A binder to this site on the DUF1476 domain-containing protein from Kiloniella faces a mostly helical surface where nonpolar side chains lie among charged ones. It has to cover greasy patches without burying charges unpartnered. Every effect on binding described here, like every structure, is a plausible computed estimate rather than a measurement.

Target sequence: MTTAFNELEKAHENKFQHDLELQFRAKARRNHMVGLWAAELLGLKNGEAHRYAEELVGLHIKDTGWQQIHQRILSDFSHRGVQKSAHQIERTIHELMAEADYQIRNA

Starting nanobody (VHH): EVQLVESGGGLVQPGGSLRLSCAASGGDTDLIRMGWFRQAPGKEREFVAAILTVLGSTAYADSVKGRFTISADNSKNTAYLQMNSLKPEDTAVYYCAKMLGNRVVDWGQGTLVTVSS

The predicted pose of the binder on its target:
């Protein structure tokens, strides 16, 4: 009985830690995919595109929400003449969050 | 509400090739996860190919692997299906689809492909 109770408590703690790990991985994957999407529209290729995506993942590590990613992309699109509104960029970020969640949970 | 319009269908001989296009317009035109499905006369609509555009990851039905190639160009809001080595059993109406995960959230109108002598 004590052993079974301890195993249940440990399972609850492991699920909580597992959920936090999934969320962290999903946000990093989202930011990477958002970066690749934006890089395509900015005309960046190969290594430049990957460096851009890594920069956006780095913003996530600094414990900022999607808003900092949104502002960075909005500014870069404005400078390069990419015609996407703030709303369109936000929609893509949310869509790619859903895609990242799908990938992480079904990998 | 996005509108998906397929084009490029037609009559082609066995062994021939066709390239289908799927142009997105209206609402959300960013192509993230896209698919092609087909429906032969009297049959259920079936999966053909899918792409996650930002990573270039693709998946194909076994019956088309090695013959069909899905691609996309977000600068043109267009997805493509290159169909090579066509067979009579490839005859169907081909539908473009916008996907969220494995679920289709928007369908195109379809374009007819007929493979016949």
């Amino acid at each position: 009985m004590t052993t079974a109770f301890n195993e249940l408590e440990k399972a609850h703690e492991n699920k909580f830690q597992h959920d936090l790990e999934l969320q962290f991985r999903a946000k990093a994957r989202r930011n990477h995919m958002v970066g690749l999407w934006a890089a395509e529209l900015l005309g960046l290729k190969n290594g430049e595109a990957h460096r851009y995506a890594e920069e956006l993942v780095g913003l996530h590590i600094k414990d900022t929400g999607w808003q900092q990613i949104h502002q960075r992309i909005l500014s870069d699109f404005s400078h390069r003449g990419v015609q996407k509104s703030a709303h369109q960029i936000e929609r893509t970020i949310h869509e790619l969050m859903a895609e990242a969640d799908y990938q992480i949970r079904n990998a | 509400e996005v509108q998906l319009v397929e084009s490029g269908g037609g009559l082609v001989q066995p062994g021939g090739s066709l390239r289908l296009s799927c142009a997105a317009s209206g609402g959300d035109t960013d192509l993230i996860r896209m698919g092609w499905f087909r429906q032969a006369p009297g049959k259920e609509r079936e999966f053909v190919a899918a792409i996650l555009t930002v990573l270039g990851s693709t998946a194909y039905a076994d019956s088309v692997k090695g013959r069909f190639t899905i691609s996309a160009d977000n600068s043109k809001n267009t997805a493509y299906l290159q169909m090579n080595s066509l067979k009579p059993e490839d005859t169907a109406v081909y539908y473009c689809a916008k996907m969220l995960g494995n679920r289709v959230v928007d369908w195109g109108q379809g374009t007819l492909v007929t493979v016949s002598s």

Numbering is sequential along each chain, and the binder's recognition loops are CDR1, CDR2 and CDR3.

## Trial 1: position 54

What does V to F at position 54, in CDR2, do?

Result: Predicted affinity decreases. Valine rests against target M33 and W37, and phenylalanine also reaches L36, E40 and L96. However, binder D30 loses its hold on target W37, suggesting that the ring disturbs its surroundings.

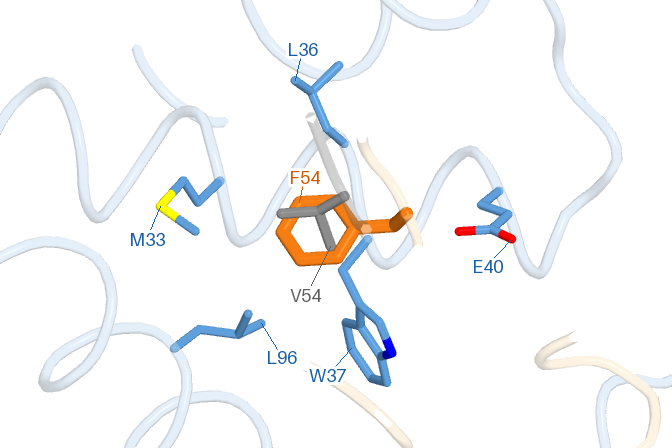
V to F at position 54, with the old side chain gray, the new one orange, and target M33, L36, W37, E40 and L96 blue. These views use one predicted model apiece and draw its polar contacts as dashes; the text goes by what most predictions agree on, which may be fewer bonds.

## Trial 2: position 102

Does N to D at position 102, in CDR3, matter?

Result: Predicted binding is about unchanged. A hydrogen bond to target Y102 gives way to simple packing, so that bond seems dispensable. The replacement is not kept.

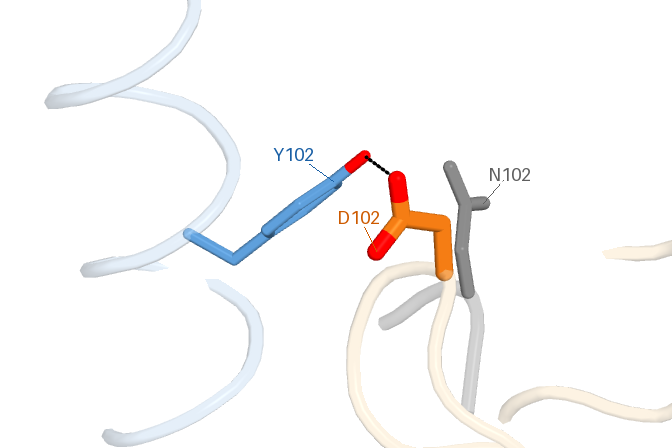
N to D at binder position 102, beside target Y102.

## Trial 3: position 32

How does I to N at position 32, in CDR1, fare?

Result: It underperforms in silico. Isoleucine lies against target E95 and L96. Asparagine still meets L96 and hydrogen-bonds to E95, but bonds elsewhere to target T92 and E40 disappear. A nonpolar side chain probably seats the loop better.

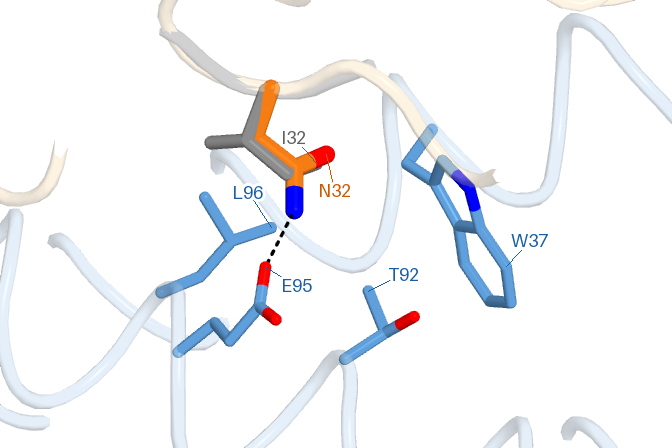
I to N at position 32, with target W37, T92, E95 and L96.

## Trial 4: positions 52 and 55

What follows from L to G at position 52 with L to R at position 55?

Result: The predicted effect is strongly negative. These CDR2 leucines contact target E99 and M33, respectively, and the variant cannot be placed reliably. Lost nonpolar surface is a plausible cause, though either replacement could be responsible.

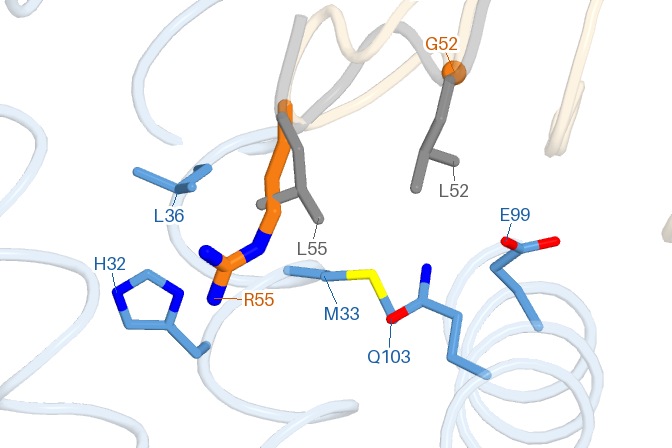
L to G at position 52 and L to R at position 55, overlaid on the earlier pose near target M33 and E99.

## Trial 5: positions 32 and 33

What about I to L at position 32 with R to Q at position 33?

Result: Predicted affinity decreases sharply, and no dependable binding arrangement emerges. Leucine reshapes the side chain facing target E95 and L96, while neutral glutamine cannot preserve arginine's salt bridge to target E99. Their effects cannot be separated here.

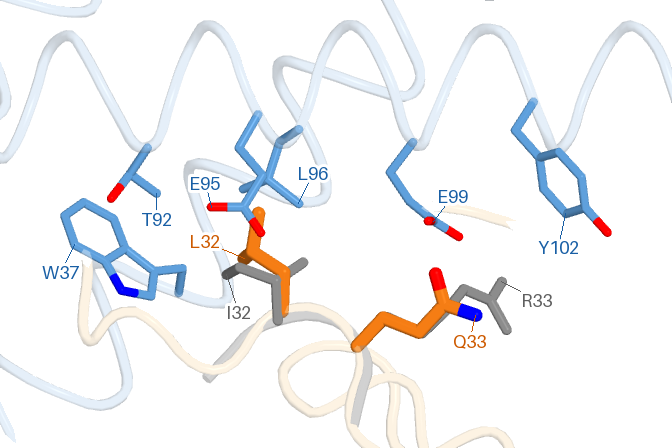
I to L at position 32 and R to Q at position 33, overlaid on the earlier pose near target E95, L96 and E99.

## Trial 6: positions 29 and 55

How do T to A at position 29 and L to W at position 55 combine?

Result: The pair is computed to be highly unfavorable, leaving the binder's placement uncertain. The original threonine only grazes target K84, while the leucine meets target M33. Tryptophan may be too bulky, but it is not tested alone.

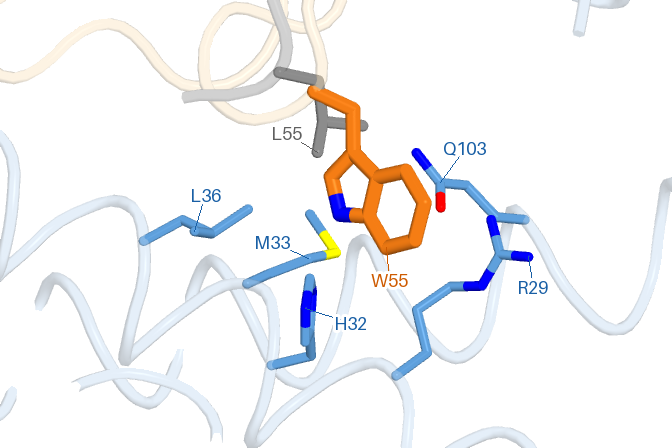
L to W at position 55, near target H32, M33 and L36.

## Trial 7: positions 52 and 54

What comes of L to M at position 52 with V to I at position 54?

Result: The predicted effect is neutral. Both keep their old partners, with methionine adding target M33 and isoleucine adding target L36. These conservative replacements seem tolerated together, but are not adopted.

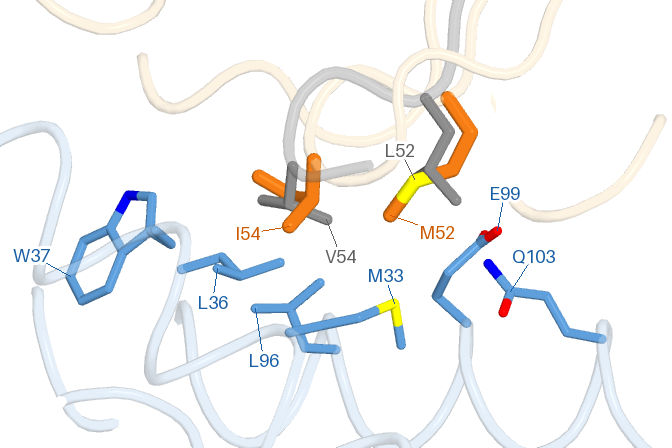
L to M at position 52 and V to I at position 54, with target M33, L36, W37 and E99.

## Trial 8: position 100

Does L to N at position 100, in CDR3, make a difference?

Result: Predicted affinity holds about level. Leucine only brushes target A98 and asparagine finds no lasting partner, so little appears to be at stake. Leucine stays.

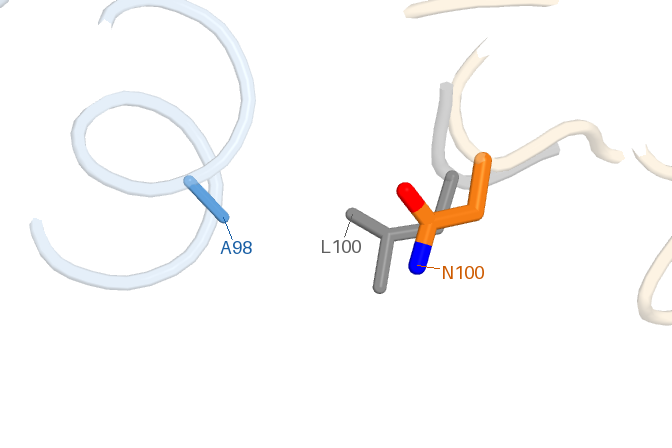
L to N at position 100, near target A98.

## Trial 9: position 102

What happens with N to Y at position 102?

Result: It is predicted to impair binding. Asparagine's hydrogen bond to target Y102 is lost, and the new ring makes only glancing contact with that residue.

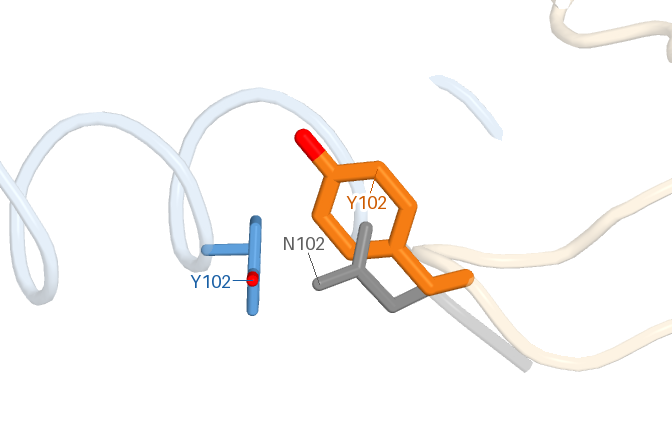
N to Y at binder position 102, beside target Y102.

## Trial 10: positions 28 and 101

What do D to S at position 28 and G to L at position 101 bring?

Result: The pair roughly ties in silico and is not kept. Serine removes a negative charge near target E95 but gives up packing against target R91. Leucine covers target A98 and Y102, where glycine offers little. Gains and losses may cancel.

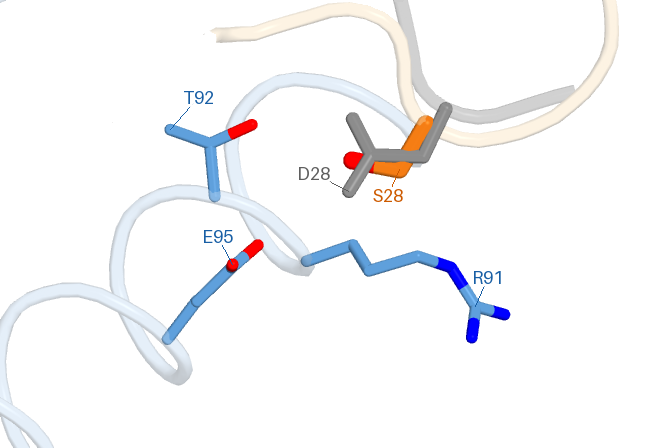
D to S at position 28, with target R91, T92 and E95.

## Trial 11: position 33

How does R to Y at position 33 perform?

Result: It underperforms badly in silico, with no trustworthy placement on the target. Tyrosine cannot reproduce arginine's salt bridge with target E99, which suggests that this charge pair anchors the interface.

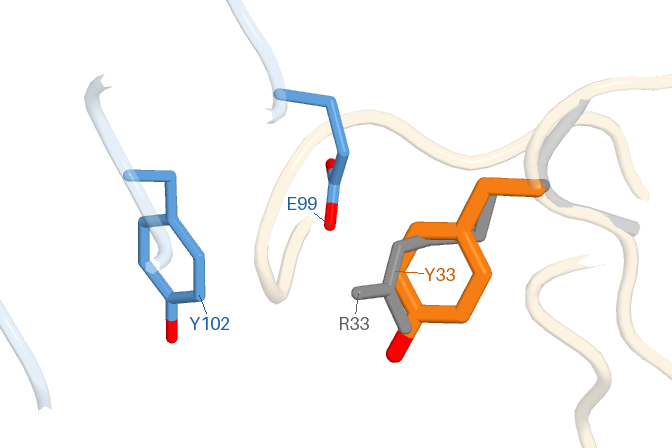
R to Y at position 33, with target E99 and Y102.

## Trial 12: position 102

What is the effect of N to F at position 102?

Result: The predicted effect is negative. Phenylalanine trades the hydrogen bond to target Y102 for packing. Aspartate makes that trade without cost, so the trouble with both aromatic replacements may be their bulk or lower polarity.

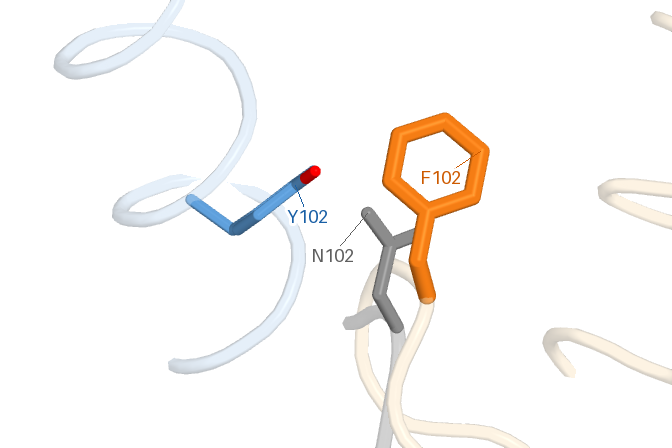
N to F at binder position 102, beside target Y102.

## Trial 13: position 28

What does D to Y at position 28, in CDR1, do?

Result: Predicted affinity increases, making this the best design so far. Aspartate touches target R91 but sits near the like-charged E95. Tyrosine keeps the R91 contact and hydrogen-bonds to target T92, as binder D30 ceases to. Binder E1 also pairs with target R91, and binder L100 meets target E95. Added packing and reduced repulsion probably both contribute.

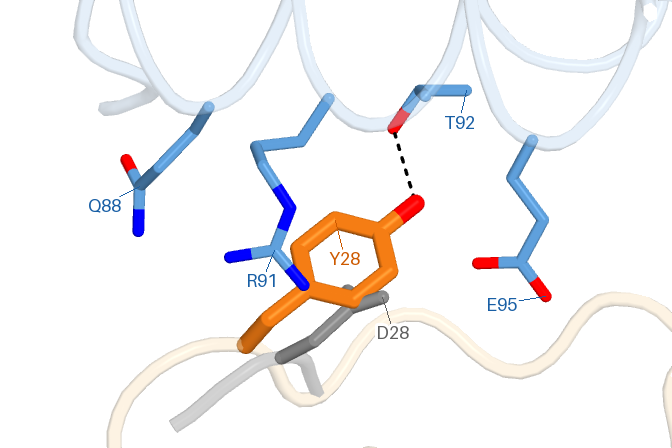
D to Y at position 28, with target Q88, R91, T92 and E95.

## Trial 14: position 54

With binder Y28 carried forward, how does V to L at position 54 fare?

Result: It is predicted to impair binding severely. Leucine retains target M33 and W37 and adds L96, while binder E1 loses its salt bridge. The contacts hardly explain so large a drop. Branching close to the backbone, shared by valine and isoleucine, may matter here.

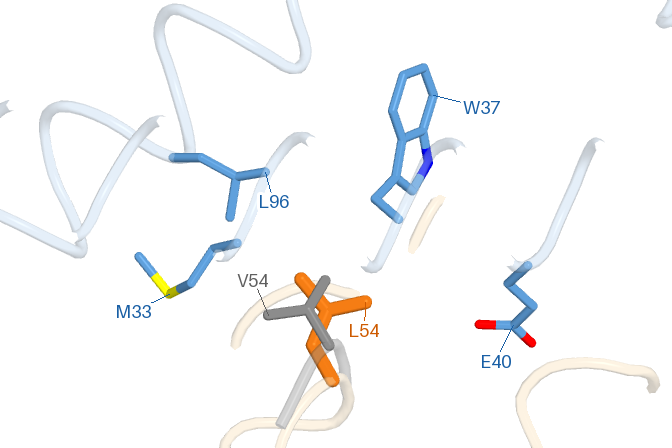
V to L at position 54, with target M33, W37, E40 and L96.

## Trial 15: position 33

What does R to Y at position 33 do alongside binder Y28?

Result: The predicted effect is again strongly negative. Without arginine to pair with target E99, the binder has no reliable placement, reinforcing the case for that anchor.

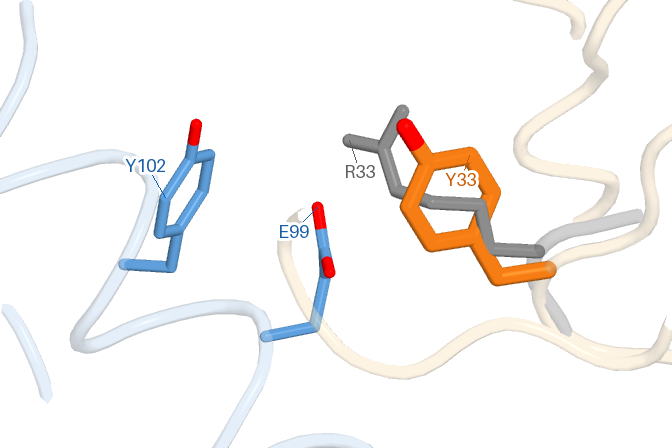
R to Y at position 33, near target E99 and Y102.

## Trial 16: position 101

What follows from G to V at position 101?

Result: It outperforms the best design so far in silico and is kept. Glycine skims target E99 and Y102, whereas valine nestles against A98, E99 and Y102 and hydrogen-bonds to E99 through its backbone. Binder Y28 and R33 also gain packing. A compact nonpolar group apparently fills unused space.

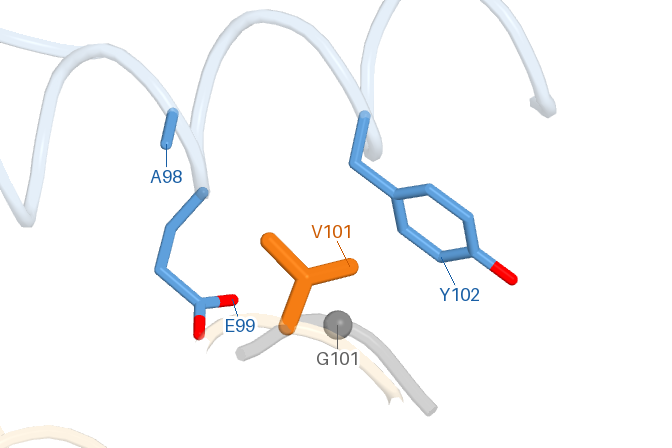
G to V at position 101, with target A98, E99 and Y102.

## Trial 17: position 100

How does L to R at position 100 perform?

Result: It is computed to be unfavorable. Leucine leans on target E95, whereas arginine brings positive charge near target R91, and binder K98 loses its salt bridge to E95. Repulsion is a likely cause.

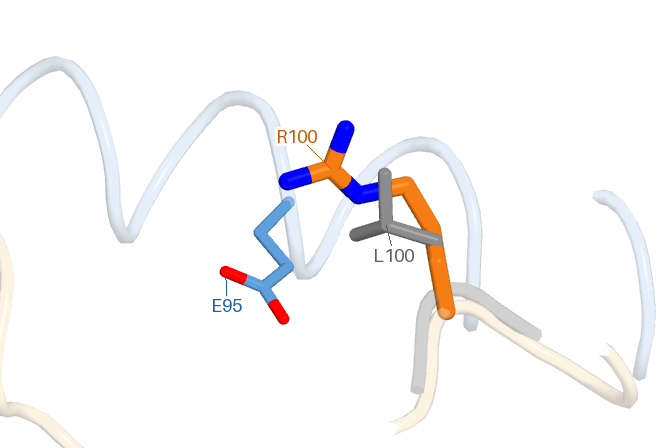
L to R at position 100, near target E95.

## Trial 18: positions 55 and 100

What about L to V at position 55 with L to H at position 100?

Result: Predicted binding stays much the same, and both leucines remain. Valine preserves contact with target M33, and histidine swaps packing on target E95 for a hydrogen bond. That bond may offset the loss of binder K98's salt bridge.

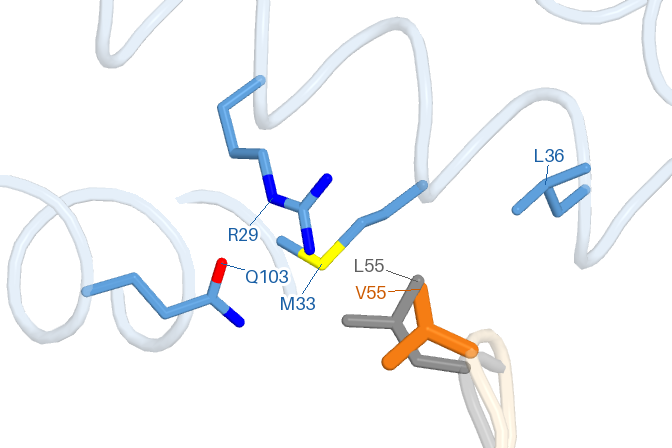
L to V at position 55, with target R29, M33, L36 and Q103.

## Trial 19: positions 29 and 30

What comes of T to V at position 29 with D to V at position 30?

Result: The pair is predicted to improve binding and is kept. Position 29 goes from grazing target K84 to a backbone hydrogen bond with target Q88. Position 30 gives up its bonds to target W37 and K84 to lie against Q88 and R91. Binder Y28 shifts toward target H87, losing its bond to T92, and binder G27 gains a backbone bond to target R91. CDR1 seems to resettle along the helix, and neither replacement can take sole credit.

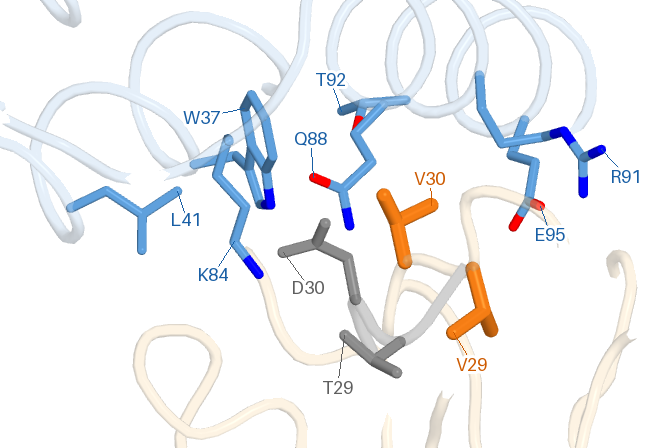
T to V at position 29 and D to V at position 30, with target W37, K84, Q88 and R91.

## What the predictions favor

The best design overall carries Y28, V29, V30 and V101, and far outperforms the start in silico.

Final sequence: EVQLVESGGGLVQPGGSLRLSCAASGGYVVLIRMGWFRQAPGKEREFVAAILTVLGSTAYADSVKGRFTISADNSKNTAYLQMNSLKPEDTAVYYCAKMLVNRVVDWGQGTLVTVSS

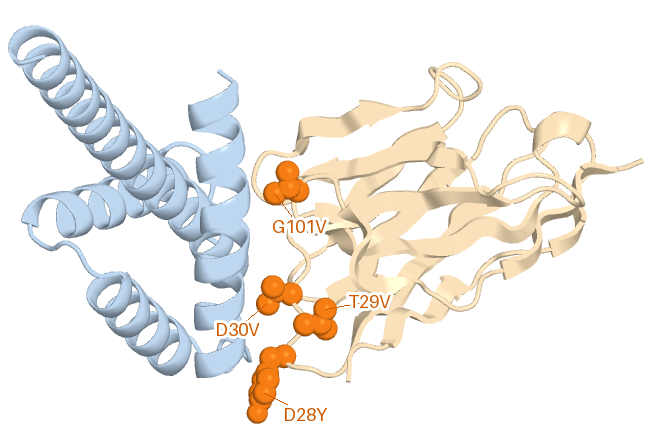
The final complex, with the target pale blue, the binder pale orange and the replaced side chains as orange spheres.

In CDR1, the predictions favor tyrosine at position 28 and the valine pair at 29 and 30 along target H87, Q88 and R91, with nonpolar I32 against target T92, E95 and L96. They favor positive partners for the target's glutamates, above all binder R33 for E99, while binder K98 pairs with E95.

In CDR2, they favor moderate nonpolar side chains at positions 52 and 55, and valine or perhaps isoleucine at 54 against target M33 and W37. In CDR3, they favor valine at 101 against target A98, E99 and Y102, and a small polar residue at 102.

They argue against replacing binder R33, and against asparagine at 32, leucine or phenylalanine at 54, arginine at 100 and aromatic rings at 102.